Designing a nanobody against a Brevundimonas DUF1311 protein

The target was a DUF1311 domain-containing protein from an unclassified Brevundimonas: MPVLASLLFGAALMQEKSNLSAAYDACLARARGITVEVRACTSQEHRRQDSRLNATYRELMRRLPESRRAGLRDAQRAWIAFREAECDYRGEQQGGGTLQAVIIDSCWLSFTAERADQLQHALEFEREYGD

The starting binder was a nanobody of 125 residues: QVQLVESGGGSVQAGGSLRLSCAASGQYLFSLTIGWFRQAPGKEREGVAALSLSDGSTYYADSVKGRFTVSLDNAKNTVYLQMNSLKPEDTALYYCAATGGSLLDELDEEDFRYWGQGTQVTVSA

Co-folded model of the target and the binder:
């Protein structure tokens, strides 16, 4: 019984993105579903993922030859604009209030973590083949 | 979704100091980069300084390094531009601007989506 409950509980928790921090998981556990505390957890994790994204972007820019930097900058600019528009769109479907705010928070965190992963993969490619 | 209110502009004599404030309100303030831009008469608008609210990184144009400092008051969601050792060449309309992304590699006004109305700084000889 504890093994089955542990597996089901673990599977639900392990559906979170692998690059979200252990600190985020611990924060959510302490929040126990209280909205204002969940939102604080998400904000803190977004700061960590945004920091990772920015550090990865800067390193990738440093490694790229000058002729390819404009393309990466253009892609990043477009992605920033897309994230804002898409998350606003998703939030507007909820009609305001606490649910809208939670949806928008989650959207920002998800896209930011995903973009950081994408840039990390691009950086790994440059380290392997760009030398 | 972000509103910016500047304050603190005015007139000072060369060698003086002035502090500009940029109060931010709206959603996702924790993810913003706040930048200061200026436009002198007859010149193009140029980036002056910036602060990432997410990781605390800063940027300064060469023309202001060592004289200007950006800082954050987290409790007020307010970024300050402390301007010391002011010169007549610092006379300009100063804008606070924000972007939902971080300061990426340079301070380019095309990256900033939200803009204040501007506050005038005049430095007399």
């Amino acid at each position: 019984m504890p093994v089955l409950a542990s597996l089901l509980f673990g599977a639900a928790l392990m559906q979170e993105k692998s690059n979200l921090s252990a600190a985020y998981d611990a924060c959510l556990a302490r929040a126990r579903g209280i909205t204002v505390e969940v939102r604080a957890c998400t904000s803190q994790e977004h700061r960590r993922q945004d920091s990772r994204l920015n550090a990865t972007y800067r390193e990738l820019m440093r490694r790229l030859p000058e002729s390819r930097r404009a393309g990466l900058r253009d892609a990043q600019r477009a992605w920033i604009a897309f994230r804002e528009a898409e998350c606003d769109y998703r939030g507007e479907q909820q009609g305001g209030g606490t649910l809208q705010a939670v949806i928008i928070d989650s959207c920002w965190l998800s896209f930011t973590a995903e973009r950081a992963d994408q840039l990390q993969h691009a950086l790994e490619f440059e380290r392997e083949y760009g030398d | 979704q972000v509103q910016l209110v500047e304050s603190g502009g005015g007139s000072v004599q060369a060698g003086g100091s002035l502090r500009l404030s940029c109060a931010a309100s709206g959603q996702y303030l924790f993810s913003l980069t706040i930048g200061w831009f200026r436009q002198a008469p007859g010149k193009e608008r140029e980036g002056v300084a910036a602060l990432s609210l997410s990781d605390g990184s800063t940027y300064y144009a060469d023309s202001v390094k060592g004289r200007f400092t950006v800082s954050l008051d987290n409790a007020k969601n307010t970024v300050y531009l402390q301007m010391n050792s002011l010169k007549p060449e610092d006379t300009a309309l100063y804008y606070c601007a924000a972007t939902g992304g971080s300061l990426l590699d340079e301070l380019d006004e095309e990256d900033f989506r939200y803009w204040g109305q501007g506050t005038q700084v005049t430095v007399s000889a």

The site lay on the target's helices. It offered a basic stretch at R73 and R77, an acidic one at E84 and D88, a polar patch at D50 and N54, and the rings of H46 and W108. The binder's CDR1 lay against those rings, CDR2 reached D50, and CDR3 ran along the charged stretches.

Every structure and every effect on binding here came from computation, not experiment. Residues are numbered sequentially along each chain, without an antibody numbering scheme. Mutations were always in the binder, and each variant was built on the best design so far, the incumbent.

1. Were the binder to take on L32Y+D108R, the predicted result would be an improvement in binding, and this variant became the incumbent. In CDR1, L32 had made no steady contact, whereas tyrosine lay against the target's E84 and W108 and hydrogen-bonded to E84. In CDR3, position 108 traded a salt bridge with the target's R77 for contact between like charges. The tyrosine seemed the likelier benefit, though neither mutation was tested alone.

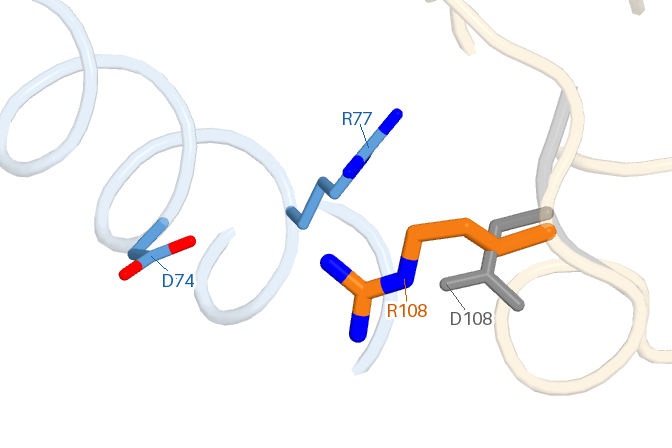
D108R near the target's D74 and R77, with the old side chain gray, the new one orange and target residues blue. Throughout, dashed lines are the polar contacts of just the one model drawn; some don't hold up in repeat predictions, and the text doesn't count them.

2. Next came S52Y+L103I, and the resulting binder was predicted to be far tighter than the incumbent, which it replaced. In CDR2, S52 had had no steady partner, but the longer tyrosine hydrogen-bonded to the target's D50 and N54. In CDR3, isoleucine kept leucine's contacts with the target's R77 and I80 and dropped Q76. The new hydrogen bonds plausibly explained the gain.

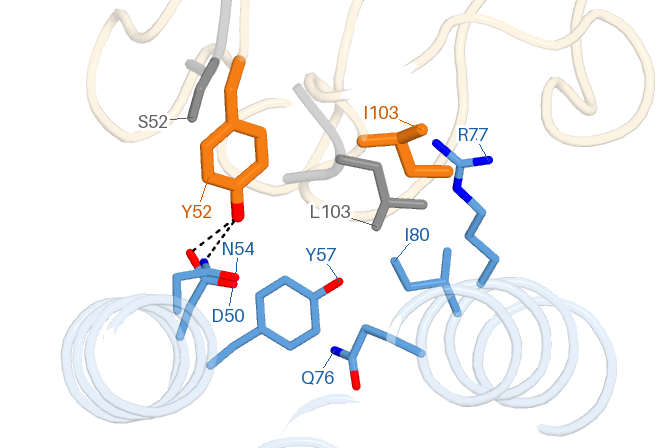
S52Y and L103I with the target's D50, N54, Q76, R77 and I80.

3. So, T99P+I103M versus the incumbent: the variant bound far more weakly in the model. Residue 103 left the target's R77 and I80 for N54 and R58, while proline lost threonine's light touch on I80. The binder's Y32 also let go of the target's E84, and its G100 of R83, suggesting that CDR3 had been rearranged.

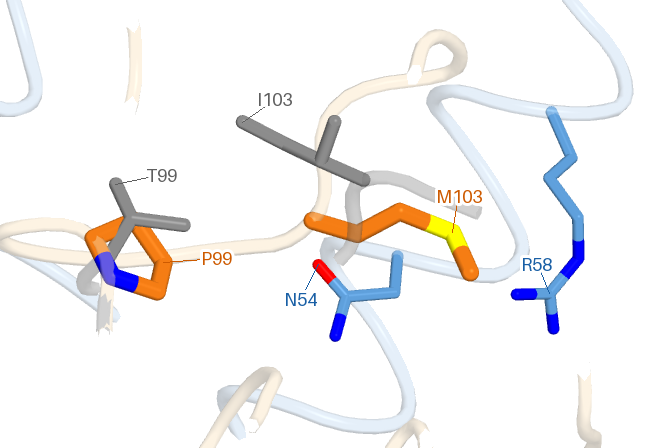
I103M and T99P with the target's N54 and R58.

4. With Y52D+S102T+R113Q, the prediction was a large loss of binding. Aspartate replaced the hydrogen bonds of Y52 with a negative charge beside the target's D50. In CDR3, glutamine gave up the salt bridge from R113 to the target's D88. Threonine rested on the target's N54, which serine had only grazed, but that apparently could not compensate.

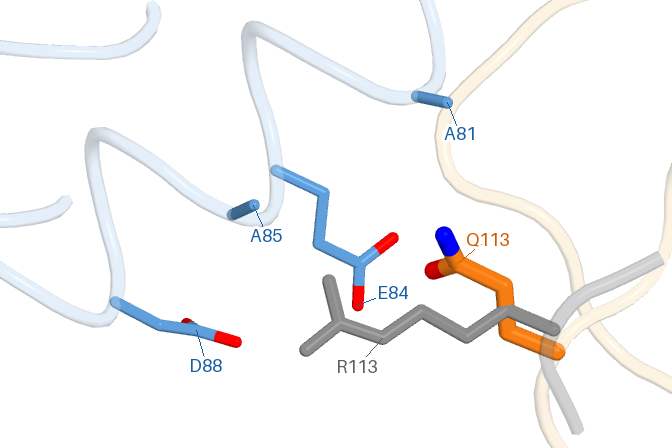
R113Q with the target's A81, E84, A85 and D88.

5. Y32H+G101R+S102R was evaluated next, and was predicted to be a far looser binder. The complex could not be modelled reliably, so there were no new contacts to read. The variant had removed the tyrosine facing the target's E84 and W108 and put two bulky cations where small residues skirted I80. Any of the three could have been responsible.

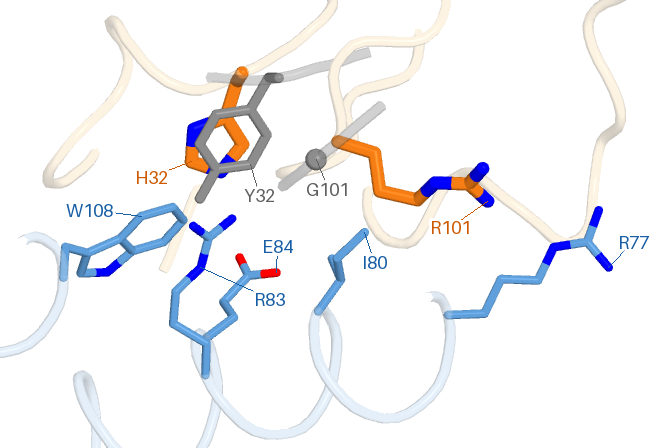
Y32H and G101R near the target's I80, R83, E84 and W108.

6. Y52S+R108D against the incumbent: the variant was computed to bind far more weakly. Both mutations restored starting residues. Aspartate recovered its salt bridge with the target's R77, but serine lost the hydrogen bonds to D50 and N54, and the pose shifted. Repairing an awkward charge pair seemed to be worth less than the tyrosine.

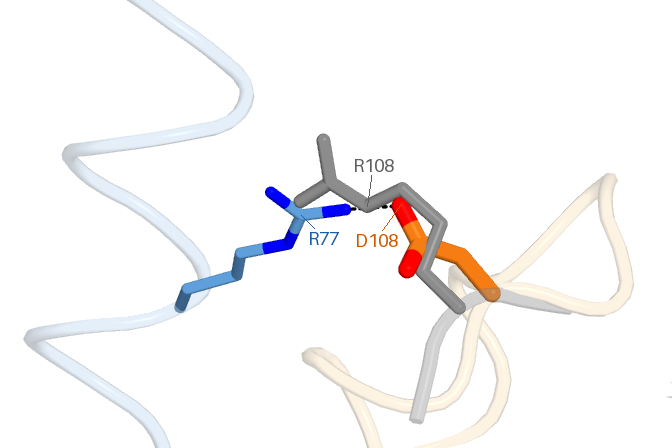
R108D beside the target's R77.

7. Were the binder to take on D111Y+Y114H, the expected result would be essentially no change, so the incumbent stayed. At the end of CDR3, histidine kept both the hydrogen bond and the close contact that Y114 had made with the target's E84. Tyrosine at 111 still lay against the target's R77, without aspartate's salt bridge, which therefore looked dispensable.

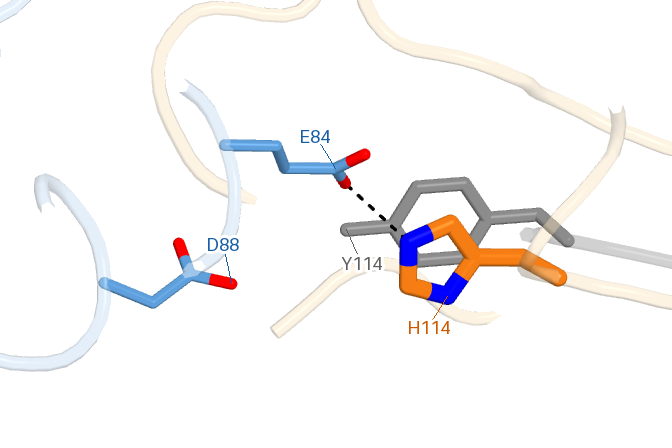
Y114H with the target's E84 and D88.

8. The next variant, Y52F+D105F, was a far looser binder by prediction. Without its hydroxyl, the ring at 52 touched the target's N54 but no longer hydrogen-bonded to it or to D50. Position 105 in CDR3 exchanged salt bridges with the target's R73 and R77 for contact with M61. Nonpolar rings probably served these polar partners poorly, though the two costs could not be separated.

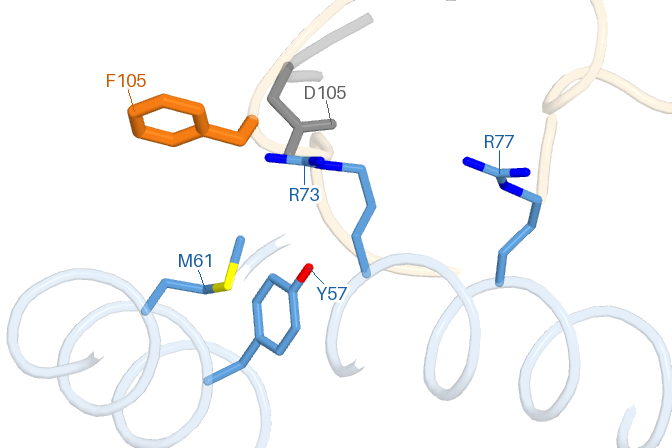
D105F with the target's Y57, M61, R73 and R77.

9. So, G100A+Y114M versus the incumbent: modelled binding was much weaker. G100 had made a backbone hydrogen bond to the target's R83, and alanine lost it, touching W108 instead. Methionine at 114 did not hold the target's E84, and the binder's Y32 lost it too. Even a methyl group at 100 may have been enough to displace the loop.

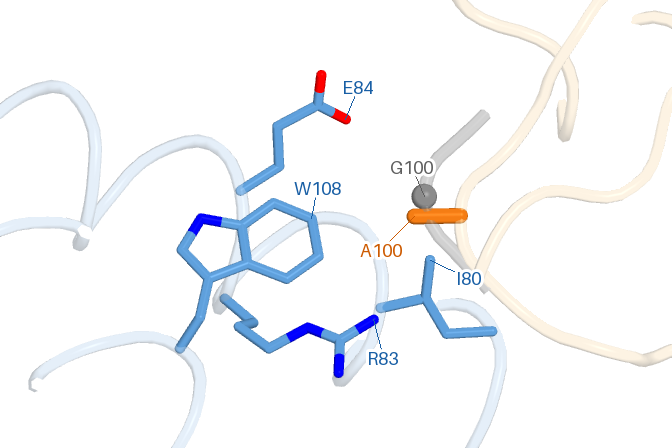
G100A with the target's I80, R83, E84 and W108.

10. Given S54A+G100K, the binder would suffer a large predicted loss of binding. No dependable placement on the target emerged. Alanine removed the CDR2 hydroxyl that had bonded to the target's D50, and lysine put a long side chain where glycine had approached R83. This again suggested, without proving, that position 100 had little room.

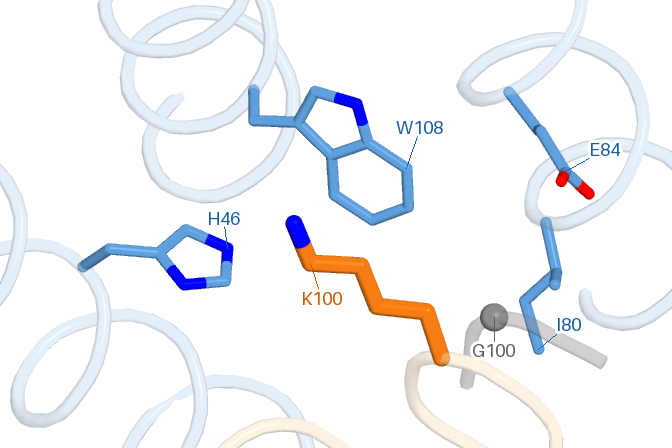
G100K with the target's H46, I80, E84 and W108.

11. Then came Y32N+Y114N, predicted to be a looser binder. Both tyrosines had hydrogen-bonded to the target's E84, and Y32 had also lain against W108. Asparagine made no steady contact at 32 and only brushed E84 from 114. Although it can donate hydrogen bonds, it was probably too short here.

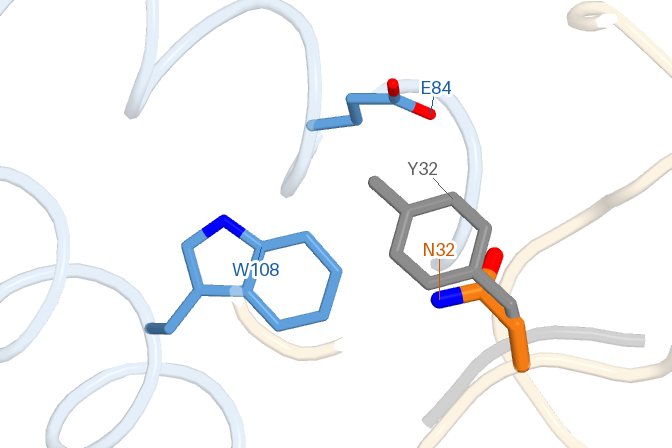
Y32N with the target's E84 and W108.

12. Y28F+S102R against the incumbent: the variant bound more tightly in the model and took its place. In CDR1, phenylalanine stayed against the target's H46, D105 and W108, losing tyrosine's hydrogen bond to the D105 backbone. Arginine made fuller contact with the target's N54 than serine had, despite the like charge of R58 nearby. The binder's Q27 also gained a hydrogen bond to the target's A101 backbone. The credit could not be divided, but S102R was evidently tolerable outside the combination in variant 5.

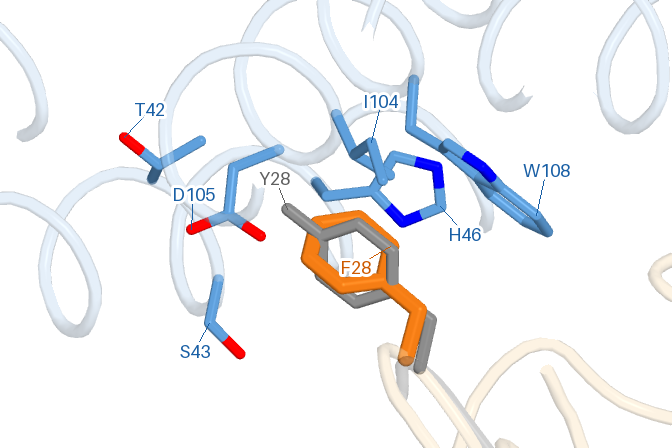
Y28F with the target's H46, I104, D105 and W108.

13. Were the binder to take on Y32E+Y114K, the computed result would be a loss of binding. Both tyrosine hydrogen bonds to the target's E84 disappeared. Glutamate at 32 only skimmed the target's W108, and was probably unwelcome near an acid. Lysine at 114 had the complementary charge but scarcely reached E84.

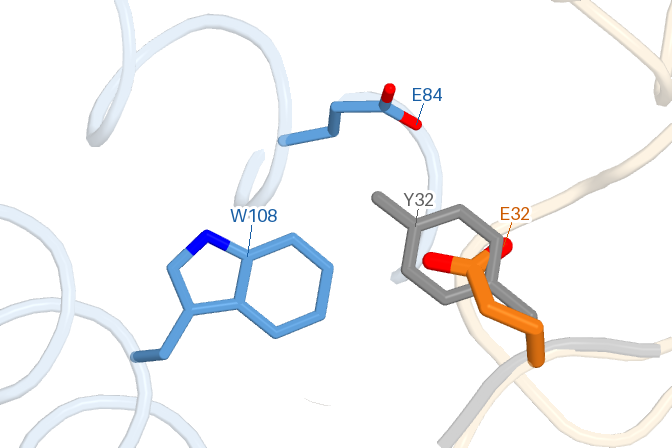
Y32E with the target's E84 and W108.

14. E106N+Y114D was evaluated next, and was predicted to be about as tight a binder as the incumbent, which stayed. Position 106 in CDR3 bonded to the target's R77 through its backbone, so asparagine served equally well. Aspartate at 114 put a like charge beside the target's E84, and the binder's Y32 lost its hold there. New contacts, including a salt bridge from the binder's R113 to E84, may have compensated. Y114 was thus replaceable.

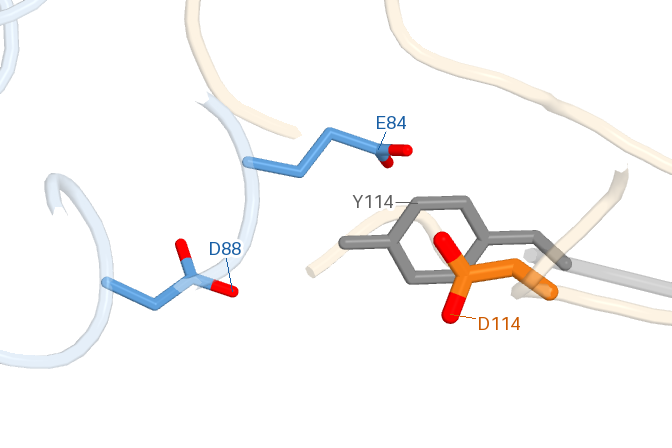
Y114D with the target's E84 and D88.

15. So, F28Y+F30T+Y52N versus the incumbent: the variant was expected to bind more weakly. Tyrosine at 28 kept the same neighbors as phenylalanine. Threonine, however, lost the contacts of F30 with the target's H46 and R47, and asparagine lost the hydrogen bond from Y52 to D50. Both shorter side chains apparently fell out of reach.

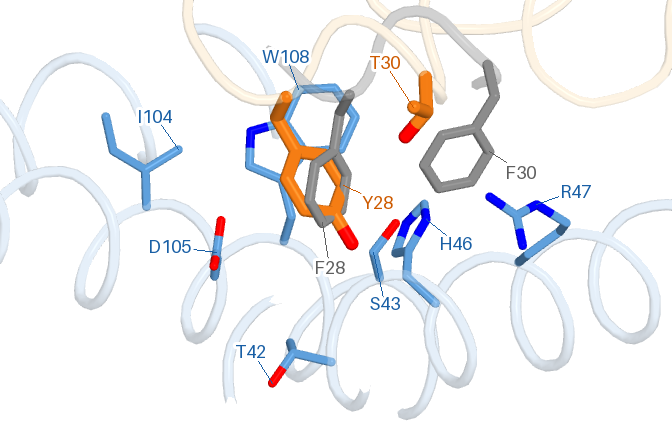
F28Y and F30T with the target's H46, R47, D105 and W108.

16. With F30L+R113I, the prediction was no real change in binding, and the incumbent remained. Leucine kept the contact with the target's R47, though not with H46. Isoleucine still rested on the target's E84 but gave up the salt bridge to D88. Nonpolar bulk seemed sufficient at both positions.

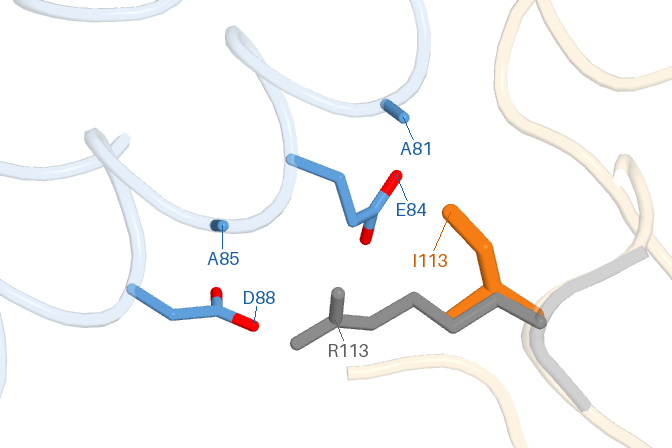
R113I with the target's A81, E84, A85 and D88.

17. Next was F28Q+S31L+T99V, which was predicted to be a tighter binder and became the incumbent. Glutamine only grazed the target's H46 and D105, where phenylalanine had fitted closely. Leucine at 31 traded serine's hydrogen bond to H46 for nonpolar contact with both H46 and W108, perhaps taking over the ring's role. Valine, like threonine, just touched the target's I80. The binder's Q27 switched to the target's R39, and no single mutation could claim the gain.

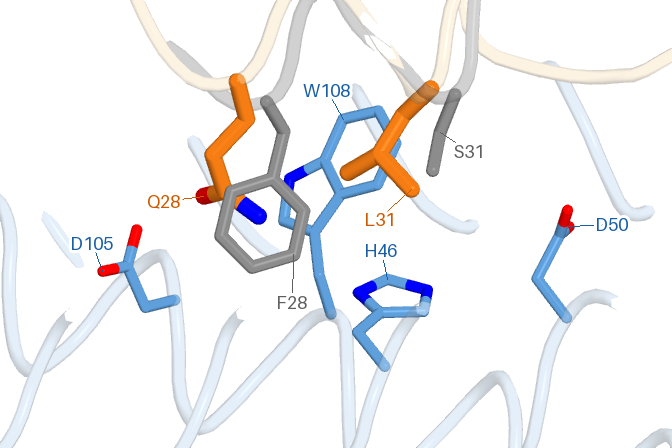
F28Q and S31L with the target's H46, D50, D105 and W108.

18. Y32F+R113Y against the incumbent: the variant bound more weakly in the model. Phenylalanine kept the contact with the target's W108 but, lacking a hydroxyl, lost E84. Tyrosine at 113 held neither E84 nor D88, both of which arginine had reached. Losing these two contacts with E84 together was a plausible cause.

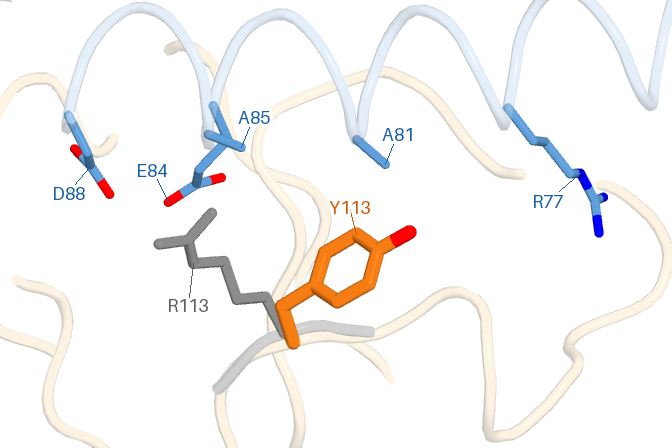
R113Y with the target's E84, A85 and D88.

The best design overall was variant 17, predicted to bind far better than the start, with a confidently modelled interface. It carried Y28Q+S31L+L32Y+S52Y+T99V+S102R+L103I+D108R, and its R108 formed a salt bridge with the target's D74.

Its sequence was: QVQLVESGGGSVQAGGSLRLSCAASGQQLFLYTIGWFRQAPGKEREGVAALYLSDGSTYYADSVKGRFTVSLDNAKNTVYLQMNSLKPEDTALYYCAAVGGRILDELREEDFRYWGQGTQVTVSA

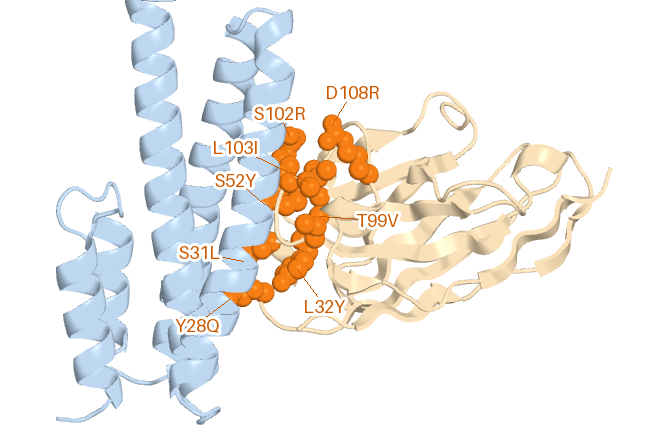
The whole final complex, with the target pale blue, the binder pale orange and side chains that differ from the start as orange spheres.

What did this target want? The predictions favored two tyrosines on the binder, Y32 against the target's E84 and W108, and Y52 reaching D50. Every variant that replaced either fared worse, even with phenylalanine, although always alongside other mutations. They also favored sizeable nonpolar residues at 30 and 31 for the target's R47, H46 and W108. In CDR3, they favored glycine at 100 for its backbone bond to the target's R83, a branched nonpolar residue at 103 against R77 and I80, and aspartate at 105 between R73 and R77. Binder positions 106, 111, 113 and 114 accepted some substitutions, and not every salt bridge mattered. The changes to avoid, by these predictions, were short or acidic residues at 32 and 52, any side chain at 100, and probably proline at 99.